# Interface mutations in a nanobody designed against bacterial glutathione peroxidase

Target, a bacterial glutathione peroxidase: MTIAEIDLLLIDGTQGALALTDSKVTLVVNVASQCGLTPQYEGLVRLHDTYLEKGLVVLGVPCNQFMAQEPGSHEEIATFCSNNYGVDFPMTEKIEVNGEGRHALYEALTPVADSEGHSGDIRWNFEKFLIGRDGAVIGRFSPTVEPGDEAIISAIEAALIA

Starting nanobody binder (numbered sequentially, as is the target): QVQLQESGGGLEQPGGSLRLSCATSGVGFSFIETGWYRQAPGKQRELVATFASGGYTHYADFVEGRFTISRDNAKNTVYLQMNGLRPEDTAVYYCHAVVMDRRTSGVYQYWGQGTQVTVSS

This is the structural model for those sequences.
Amino acid sequence: MTIAEIDLLLIDGTQGALALTDSKVTLVVNVASQCGLTPQYEGLVRLHDTYLEKGLVVLGVPCNQFMAQEPGSHEEIATFCSNNYGVDFPMTEKIEVNGEGRHALYEALTPVADSEGHSGDIRWNFEKFLIGRDGAVIGRFSPTVEPGDEAIISAIEAALIA
Amino acid sequence: QVQLQESGGGLEQPGGSLRLSCATSGVGFSFIETGWYRQAPGKQRELVATFASGGYTHYADFVEGRFTISRDNAKNTVYLQMNGLRPEDTAVYYCHAVVMDRRTSGVYQYWGQGTQVTVSS
């Protein structure tokens, strides 16, 4: 089973959020509307806009597990993202990323270590994973690594060429 | 190095008030997200209230408007004002901080020592 075959709804309730990633380079980010890192949505929109035609999908994954910073309904989350940041990349349903209720997507992602050696549980909102066109998890980035950071940009560009 | 110092617990009567304080130091160039949790004997630790660095607040349903979380940036202190106390509020209250160091990409979690709140029945 590939990541693209894992069941996950889009925020509007339609099936197939991860099917959108098939044969794409995908940046998966767990997100929240009420976090000090929420302004990172600006950089995520820029990545989406810059690399969409080259085969990047940015995928936002709402999660309320970090100090309850994503408490809203799916409609409230979608409206917030659109109105405040102009988010135009796909967003999923709200899921759990840690613990017993961890979604299968994050069971697949969390074994991968970042460049500082961190693997396992998601640390906070806005942790990032890069998935290659073949579905391999090829990068993991701390919440504090901004979307415009050279490490993320270089990894995306390398993945797009591969 | 980040340090948390909690204070303000004690014994109160039903309907009474307490103010908990969580002073933080050593944050420097880091982001800090702060919350209050509580743990009653034999129960799991549960979220009470959060204060995000952007000013957003969240309260658990059981708070029912009785508690207010606030931050004094000049003192690097987060407060939990607890009004209308009930016996079921009896617990050890913990300050929790998540510190995100922008220079090192580090994400670190800190817990205070806990402060006992006891509301007589």

All structures and binding outcomes here are computed predictions, and none comes from an assay.

## CDR1 beside the target's Gly36 and Gln69

The variant E33D/T34V alters the binder's Glu33, which hydrogen-bonds to the target's Gly36 backbone and Gln69 and rests against Met67 and Trp124, and Thr34, which grazes Met67. Relative to the starting design, it is predicted to strongly disfavor complex formation. Asp33 hydrogen-bonds to Gln69 and Trp124 but gives up Gly36 and Met67, while Val34 stays peripheral. The binder's Phe31 and Met100 also leave the target's Leu37, so weaker hydrophobic packing may contribute.

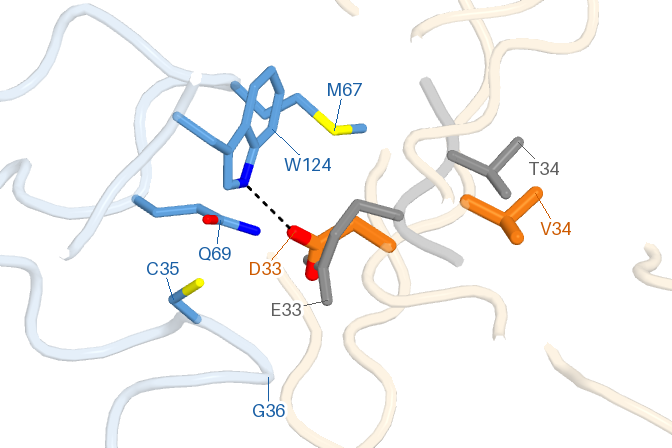
E33D/T34V beside target Gly36, Met67, Gln69 and Trp124, with old side chains gray, new ones orange and target residues blue. In every panel, a dashed line is a polar contact in that particular model; the text goes by what most predictions agree on, which may be fewer bonds.

E33D/S105G pairs the same shortening of Glu33 with a mutation at the binder's Ser105, whose backbone hydrogen-bonds to the target's Ser142. This variant is predicted to bind more loosely than the running best, still the starting design. The pose shifts, Asp33 keeps only the Gly36 bond, and Gly105 loses Ser142. Glycine's flexibility may loosen CDR3, although the two effects cannot be separated.

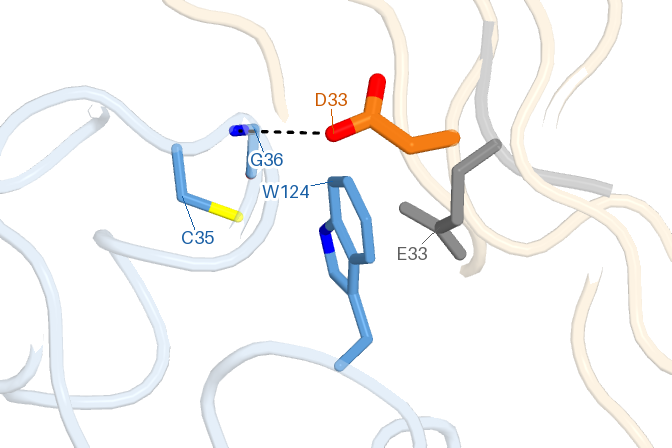
E33D near target Cys35, Gly36 and Trp124, with the old binder laid onto the new pose.

F31K/E33D again shortens Glu33 and replaces the binder's Phe31, which lies against the target's Gly36 and Leu37. Under these mutations, predicted affinity goes down. Lys31 finds no lasting partner, and Asp33 retains Met67 and Gln69 but not Gly36 or Trp124. A new salt bridge from the binder's Arg102 to the target's Glu146 apparently does not compensate.

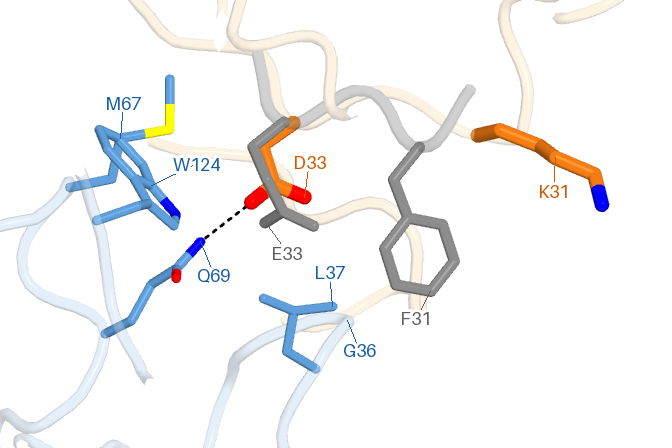
F31K/E33D with target Gly36, Leu37, Met67, Gln69 and Trp124.

## The CDR loops across the target face

A52Y/G106H enlarges two small binder residues: Ala52, which brushes the target's Gln34 and Gln69, and Gly106, which brushes Thr144. In the model, this may render the binder far less potent than the running best. No reliable pose emerges, possibly because one or both rings lack room.

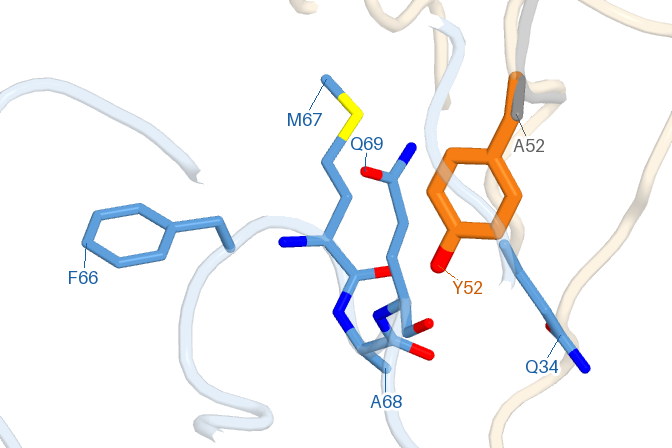
A52Y near target Gln34, Met67 and Gln69, with the variant laid onto the earlier design's pose.

T50E/S53H changes the binder's Thr50, which both contacts the target's Met67 and hydrogen-bonds to its backbone, and Ser53, at the fringe of Gly36. The prediction is a much worse binder. It docks differently, with Glu50 bonding to the Gly36 backbone and Gln69, and His53 reaching Thr144. These new bonds seem a poor exchange for threonine's close fit against Met67.

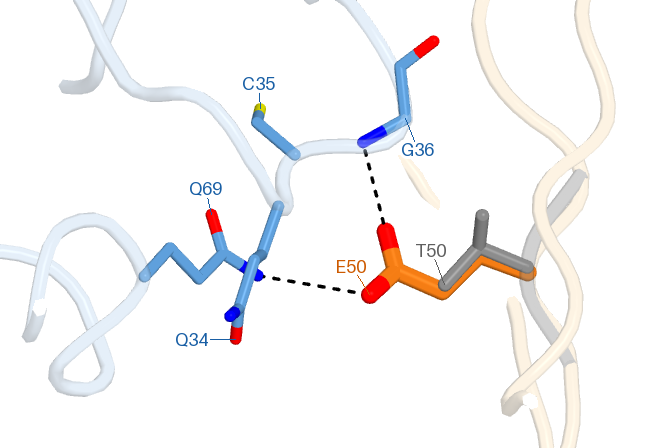
T50E with target Gln34, Cys35, Gly36 and Gln69, the old binder laid onto the new pose.

G35D/M100D puts carboxylates at the binder's Gly35, marginally in contact with the target's Met67, and Met100, which nestles against Leu37, Trp124 and Thr144. The computed binding outlook is strongly negative. The pose shifts, Asp35 only skims Gln69, and Asp100 keeps Thr144 alone. The binder's Glu33 and Thr50 also stop packing against Met67. Stripping water from charged groups beside these nonpolar side chains is probably costly.

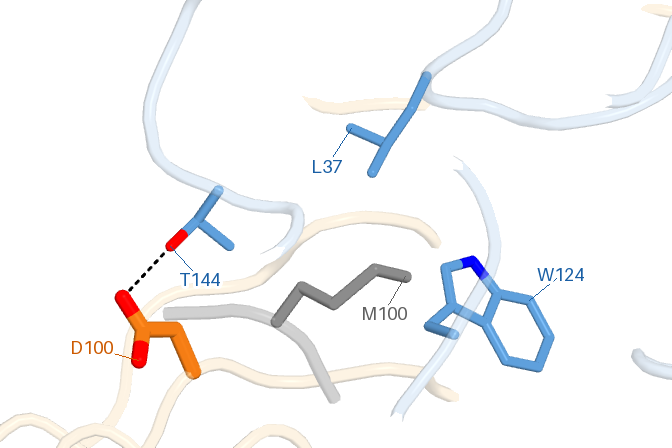
M100D with target Leu37, Trp124 and Thr144.

T50I/Y56L removes the hydroxyl from the binder's Thr50, partner of the target's Met67, and the ring from Tyr56, which leans on Gln34. Relative to the running best, the pair seems in the model to disfavor complex formation. In a shifted pose, Ile50 meets Gln69 and Leu56 meets Pro39. Isoleucine cannot make threonine's side-chain hydrogen bond, which may have helped fix the binder's position.

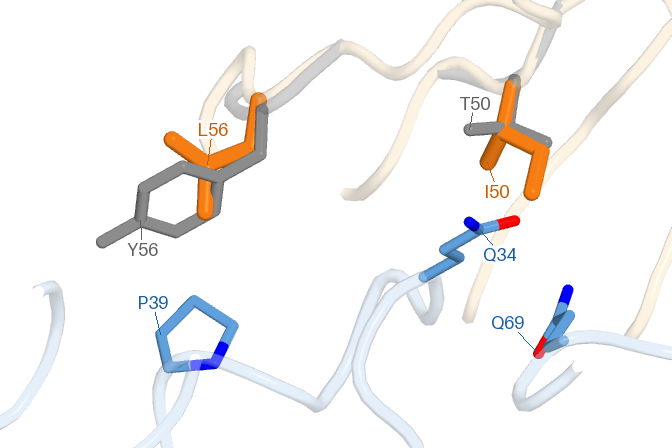
T50I/Y56L with target Gln34, Pro39 and Gln69, the old binder laid onto the new pose.

A52V/S105Y adds bulk at the binder's Ala52, near the target's Gln34 and Gln69, and Ser105, bonded through its backbone to Ser142. The variant is expected to bind more loosely than the running best. Yet Val52 now presses on Gln69, and Tyr105 keeps Ser142 while adding Thr144, Val145 and Asp149. The binder's Glu33 loses its packing on Met67 and Trp124, suggesting that gains at the rim do not repay losses at the center.

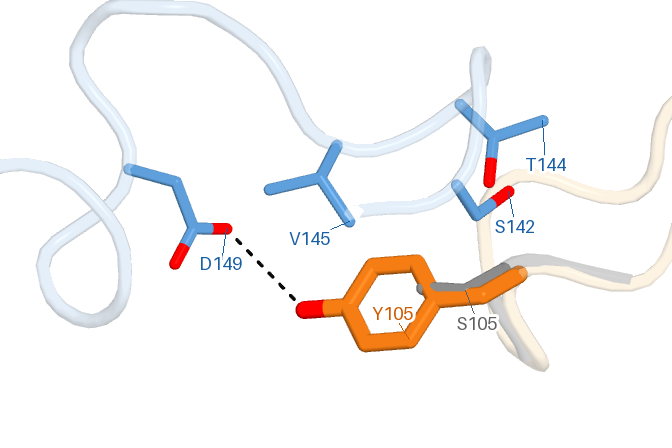
S105Y with target Ser142, Thr144, Val145 and Asp149.

## CDR2 and the target's Gln34 loop

A52L/Y56I places branched aliphatic side chains at the binder's Ala52, lightly touching the target's Gln34 and Gln69, and Tyr56, resting on Gln34. Predicted affinity falls steeply. The model finds no dependable pose. Crowding at position 52 would agree with the tyrosine and valine variants, but losing the Tyr56 ring may also matter.

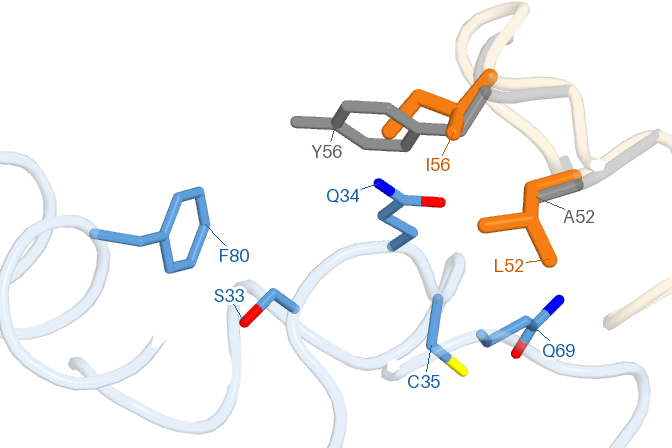
A52L/Y56I near target Gln34, Cys35 and Gln69, with the variant laid onto the earlier design's pose.

A52S/G54A adds a hydroxyl to the binder's Ala52, beside the target's Gln34 and Gln69, and a methyl to Gly54, which skims Gly36. The prediction is that this may make the binder more potent, and it becomes the running best. Ser52 hydrogen-bonds to the Gln34 backbone, while Ala54 sits lightly along Gln34, Cys35 and Gly36. Serine plausibly satisfies an exposed backbone group with little added bulk, though neither mutation is tested alone.

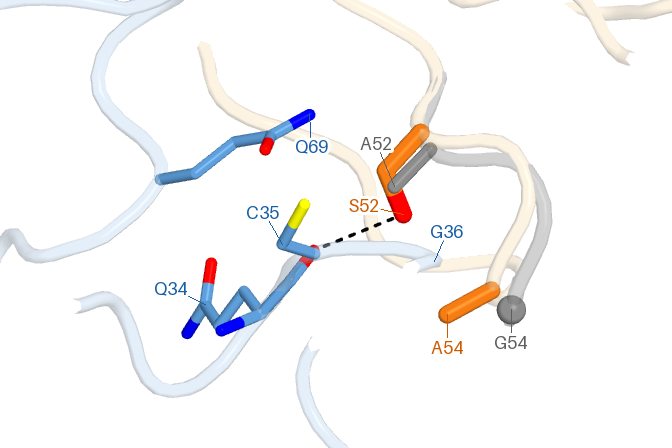
A52S/G54A with target Gln34, Cys35, Gly36 and Gln69.

On this new background, Y56S/A97G trims the binder's Tyr56, which covers the target's Gln34, and Ala97, which grazes Met67. The result is a far worse predicted binder. Ser56 hardly reaches Gln34, and Gly97 has no persistent contact. Lost aromatic surface is a likely cause, perhaps compounded by a more flexible base for CDR3.

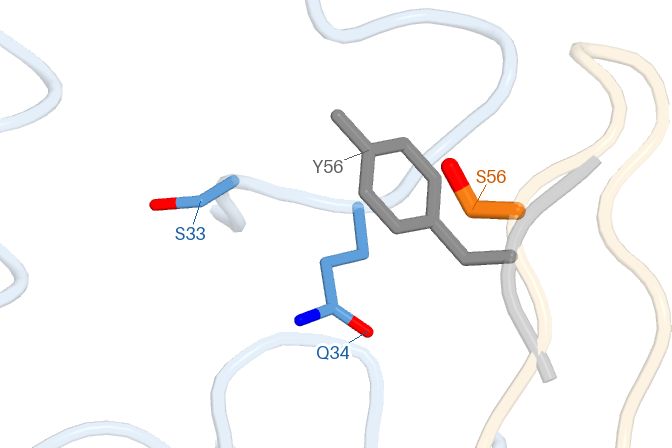
Y56S beside target Ser33 and Gln34.

S52N/A54M lengthens the binder's Ser52, bonded to the target's Gln34 backbone, and Ala54, alongside Gln34 to Gly36. The predicted outlook for binding is sharply negative. Asn52 preserves the bond and Met54 settles on Gly36, but Met67 loses both its packing with the binder's Leu47 and its backbone bond to Thr50. The larger side chains may lever CDR2 out of place.

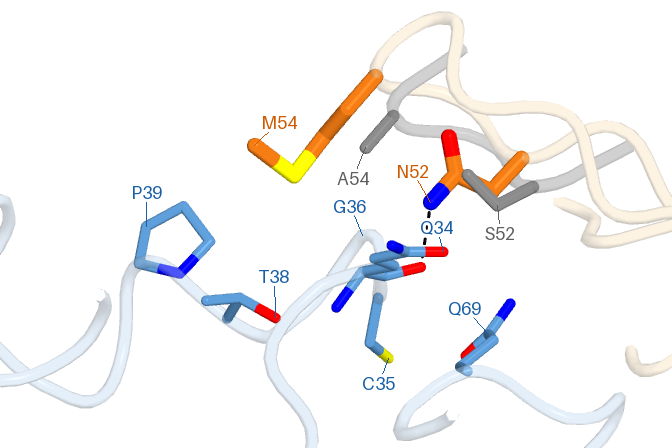
S52N/A54M with target Gln34, Cys35, Gly36 and Gln69.

A54S/Y56Q makes the binder more polar at Ala54, bordering the target's Gln34 to Gly36, and at Tyr56, lying on Gln34. Relative to the running best, it appears to disfavor the modelled complex. Gln56 still contacts Gln34 and Ser54 just reaches Cys35, but the binder's Ser52 loses its hydrogen bond and Leu47 leaves Met67. A flexible glutamine may brace this loop less well than a ring.

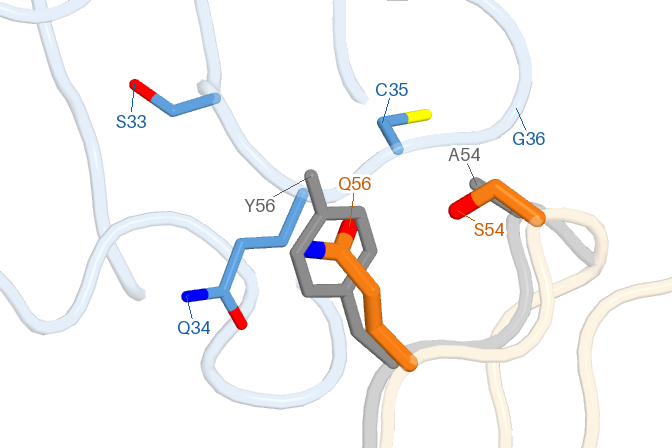
A54S/Y56Q with target Ser33, Gln34, Cys35 and Gly36.

## Around the target's Leu37, Met67 and Trp124

F31Y/E33D modifies the binder's Phe31, now resting on the target's Leu37, and Glu33, which spans Gly36, Met67, Gln69 and Trp124. This variant is predicted to be looser than the running best. Tyr31 keeps Leu37 and Asp33 loses only Trp124, but the binder's Thr50 and Ser52 both lose their bonds to the target backbone. Those losses may outweigh new contacts from the binder's Tyr56 to the target's Thr38 and Phe80.

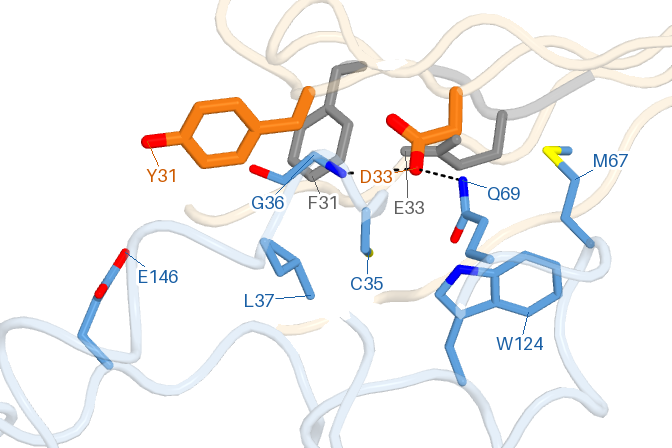
F31Y/E33D with target Gly36, Leu37, Met67, Gln69 and Trp124.

E33D/M100L shortens the same Glu33 and replaces the binder's Met100, set against the target's Leu37, Trp124 and Thr144. Under this pair, predicted affinity goes up, and the variant becomes the running best. Asp33 drops Gly36 but holds Met67, Gln69 and Trp124. Leu100 keeps Leu37 and Trp124, and the binder's Val107 joins it on the indole. Leucine is less flexible than methionine and may suit this hydrophobic patch. Unlike in the earlier E33D variants, Asp33 packs against both Met67 and Trp124, so its value probably depends on its surroundings.

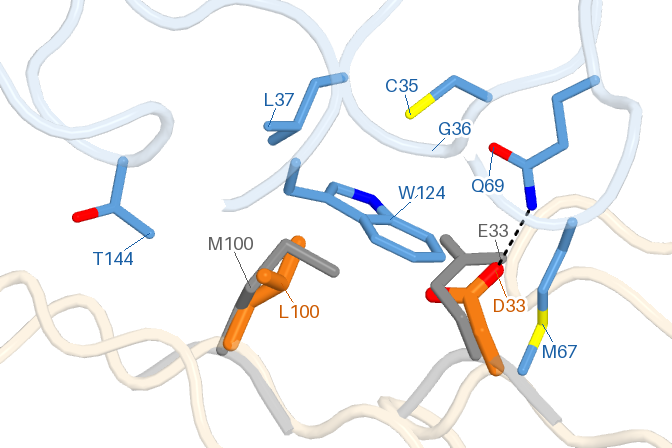
E33D/M100L with target Leu37, Met67, Gln69, Trp124 and Thr144.

D33Y/H96L next replaces two binder residues that flank the target's Met67: Asp33, also in contact with Gln69 and Trp124, and His96. It may leave the binder much less potent, according to the prediction. No credible pose is found. Tyrosine may be too large for the space aspartate fills, though the effect of Leu96 is unresolved.

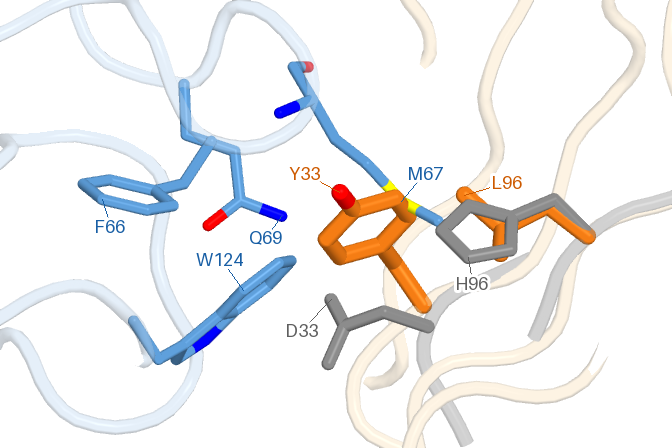
D33Y/H96L near target Met67, Gln69 and Trp124, with the variant laid onto the earlier design's pose.

A54L/H96R extends the binder's Ala54, next to the target's Gln34 to Gly36, and His96, against Met67. The model indicates a worse binder. Leu54 lies on Cys35 and Gly36 and Arg96 retains Met67, but the binder's Asp33 leaves Met67 and Ser52 loses its bond to Gln34. As with methionine, bulk at position 54 may displace neighboring contacts.

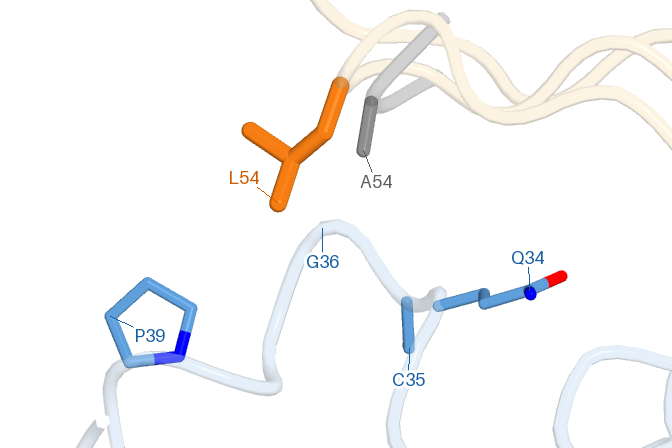
A54L with target Gln34, Cys35, Gly36 and Pro39.

F31K/T34V changes the binder's Phe31, which by now has no stable target contact, and Thr34, which grazes the target's Met67. The computed binding outlook is positive, and the variant becomes the running best. Lys31 finds no partner and Val34 remains marginal, so the contacts do not explain the gain. Both mutations appeared earlier in weaker variants, alongside E33D and when the starting Phe31 still engaged Leu37, which suggests that background matters.

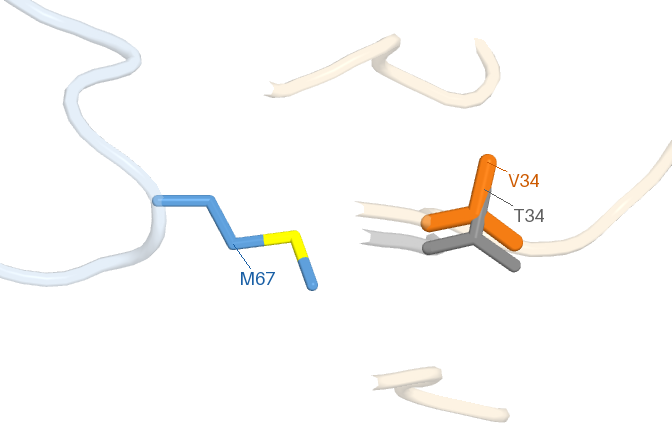
T34V beside target Met67.

## The resulting interface

The overall best design carries F31K/E33D/T34V/A52S/G54A/M100L. It is predicted to bind far better than the start, with a confidently modelled interface.

Final sequence: QVQLQESGGGLEQPGGSLRLSCATSGVGFSKIDVGWYRQAPGKQRELVATFSSAGYTHYADFVEGRFTISRDNAKNTVYLQMNGLRPEDTAVYYCHAVVLDRRTSGVYQYWGQGTQVTVSS

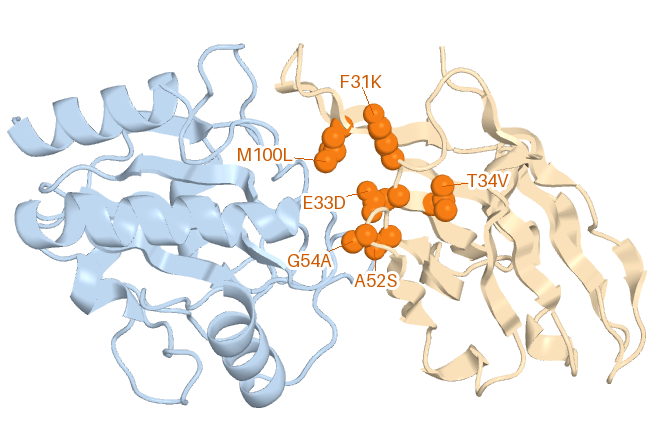
The whole final complex, with the target pale blue, the binder pale orange and side chains that differ from the start as orange spheres.

The predictions favor a binder that encloses the target's Met67, here with Asp33, Leu47, Thr50 and His96, and covers its Trp124 and Leu37 with aliphatic side chains: Val98, Leu100 and Val107 on the former, Leu100 on the latter. Compact polar residues suit the hydrogen-bonding sites, with an acid at binder position 33 for the target's Gln69, Thr50 for the Met67 backbone and Ser52 for the Gln34 backbone. They also favor alanine at binder position 54 and tyrosine at 56. At the rim, the binder's His58 meets the target's Ala68, its Ser105 backbone bonds to Ser142, and its Arg102 pairs with Glu146.

Because every variant carries two mutations, these preferences remain inferences. The predictions argue against bulk at binder positions 52 and 54, a large ring at 33, carboxylates at 35 and 100, and replacing Thr50 or Tyr56. They also disfavor adding peripheral contacts at the expense of those around the target's Met67 and Trp124.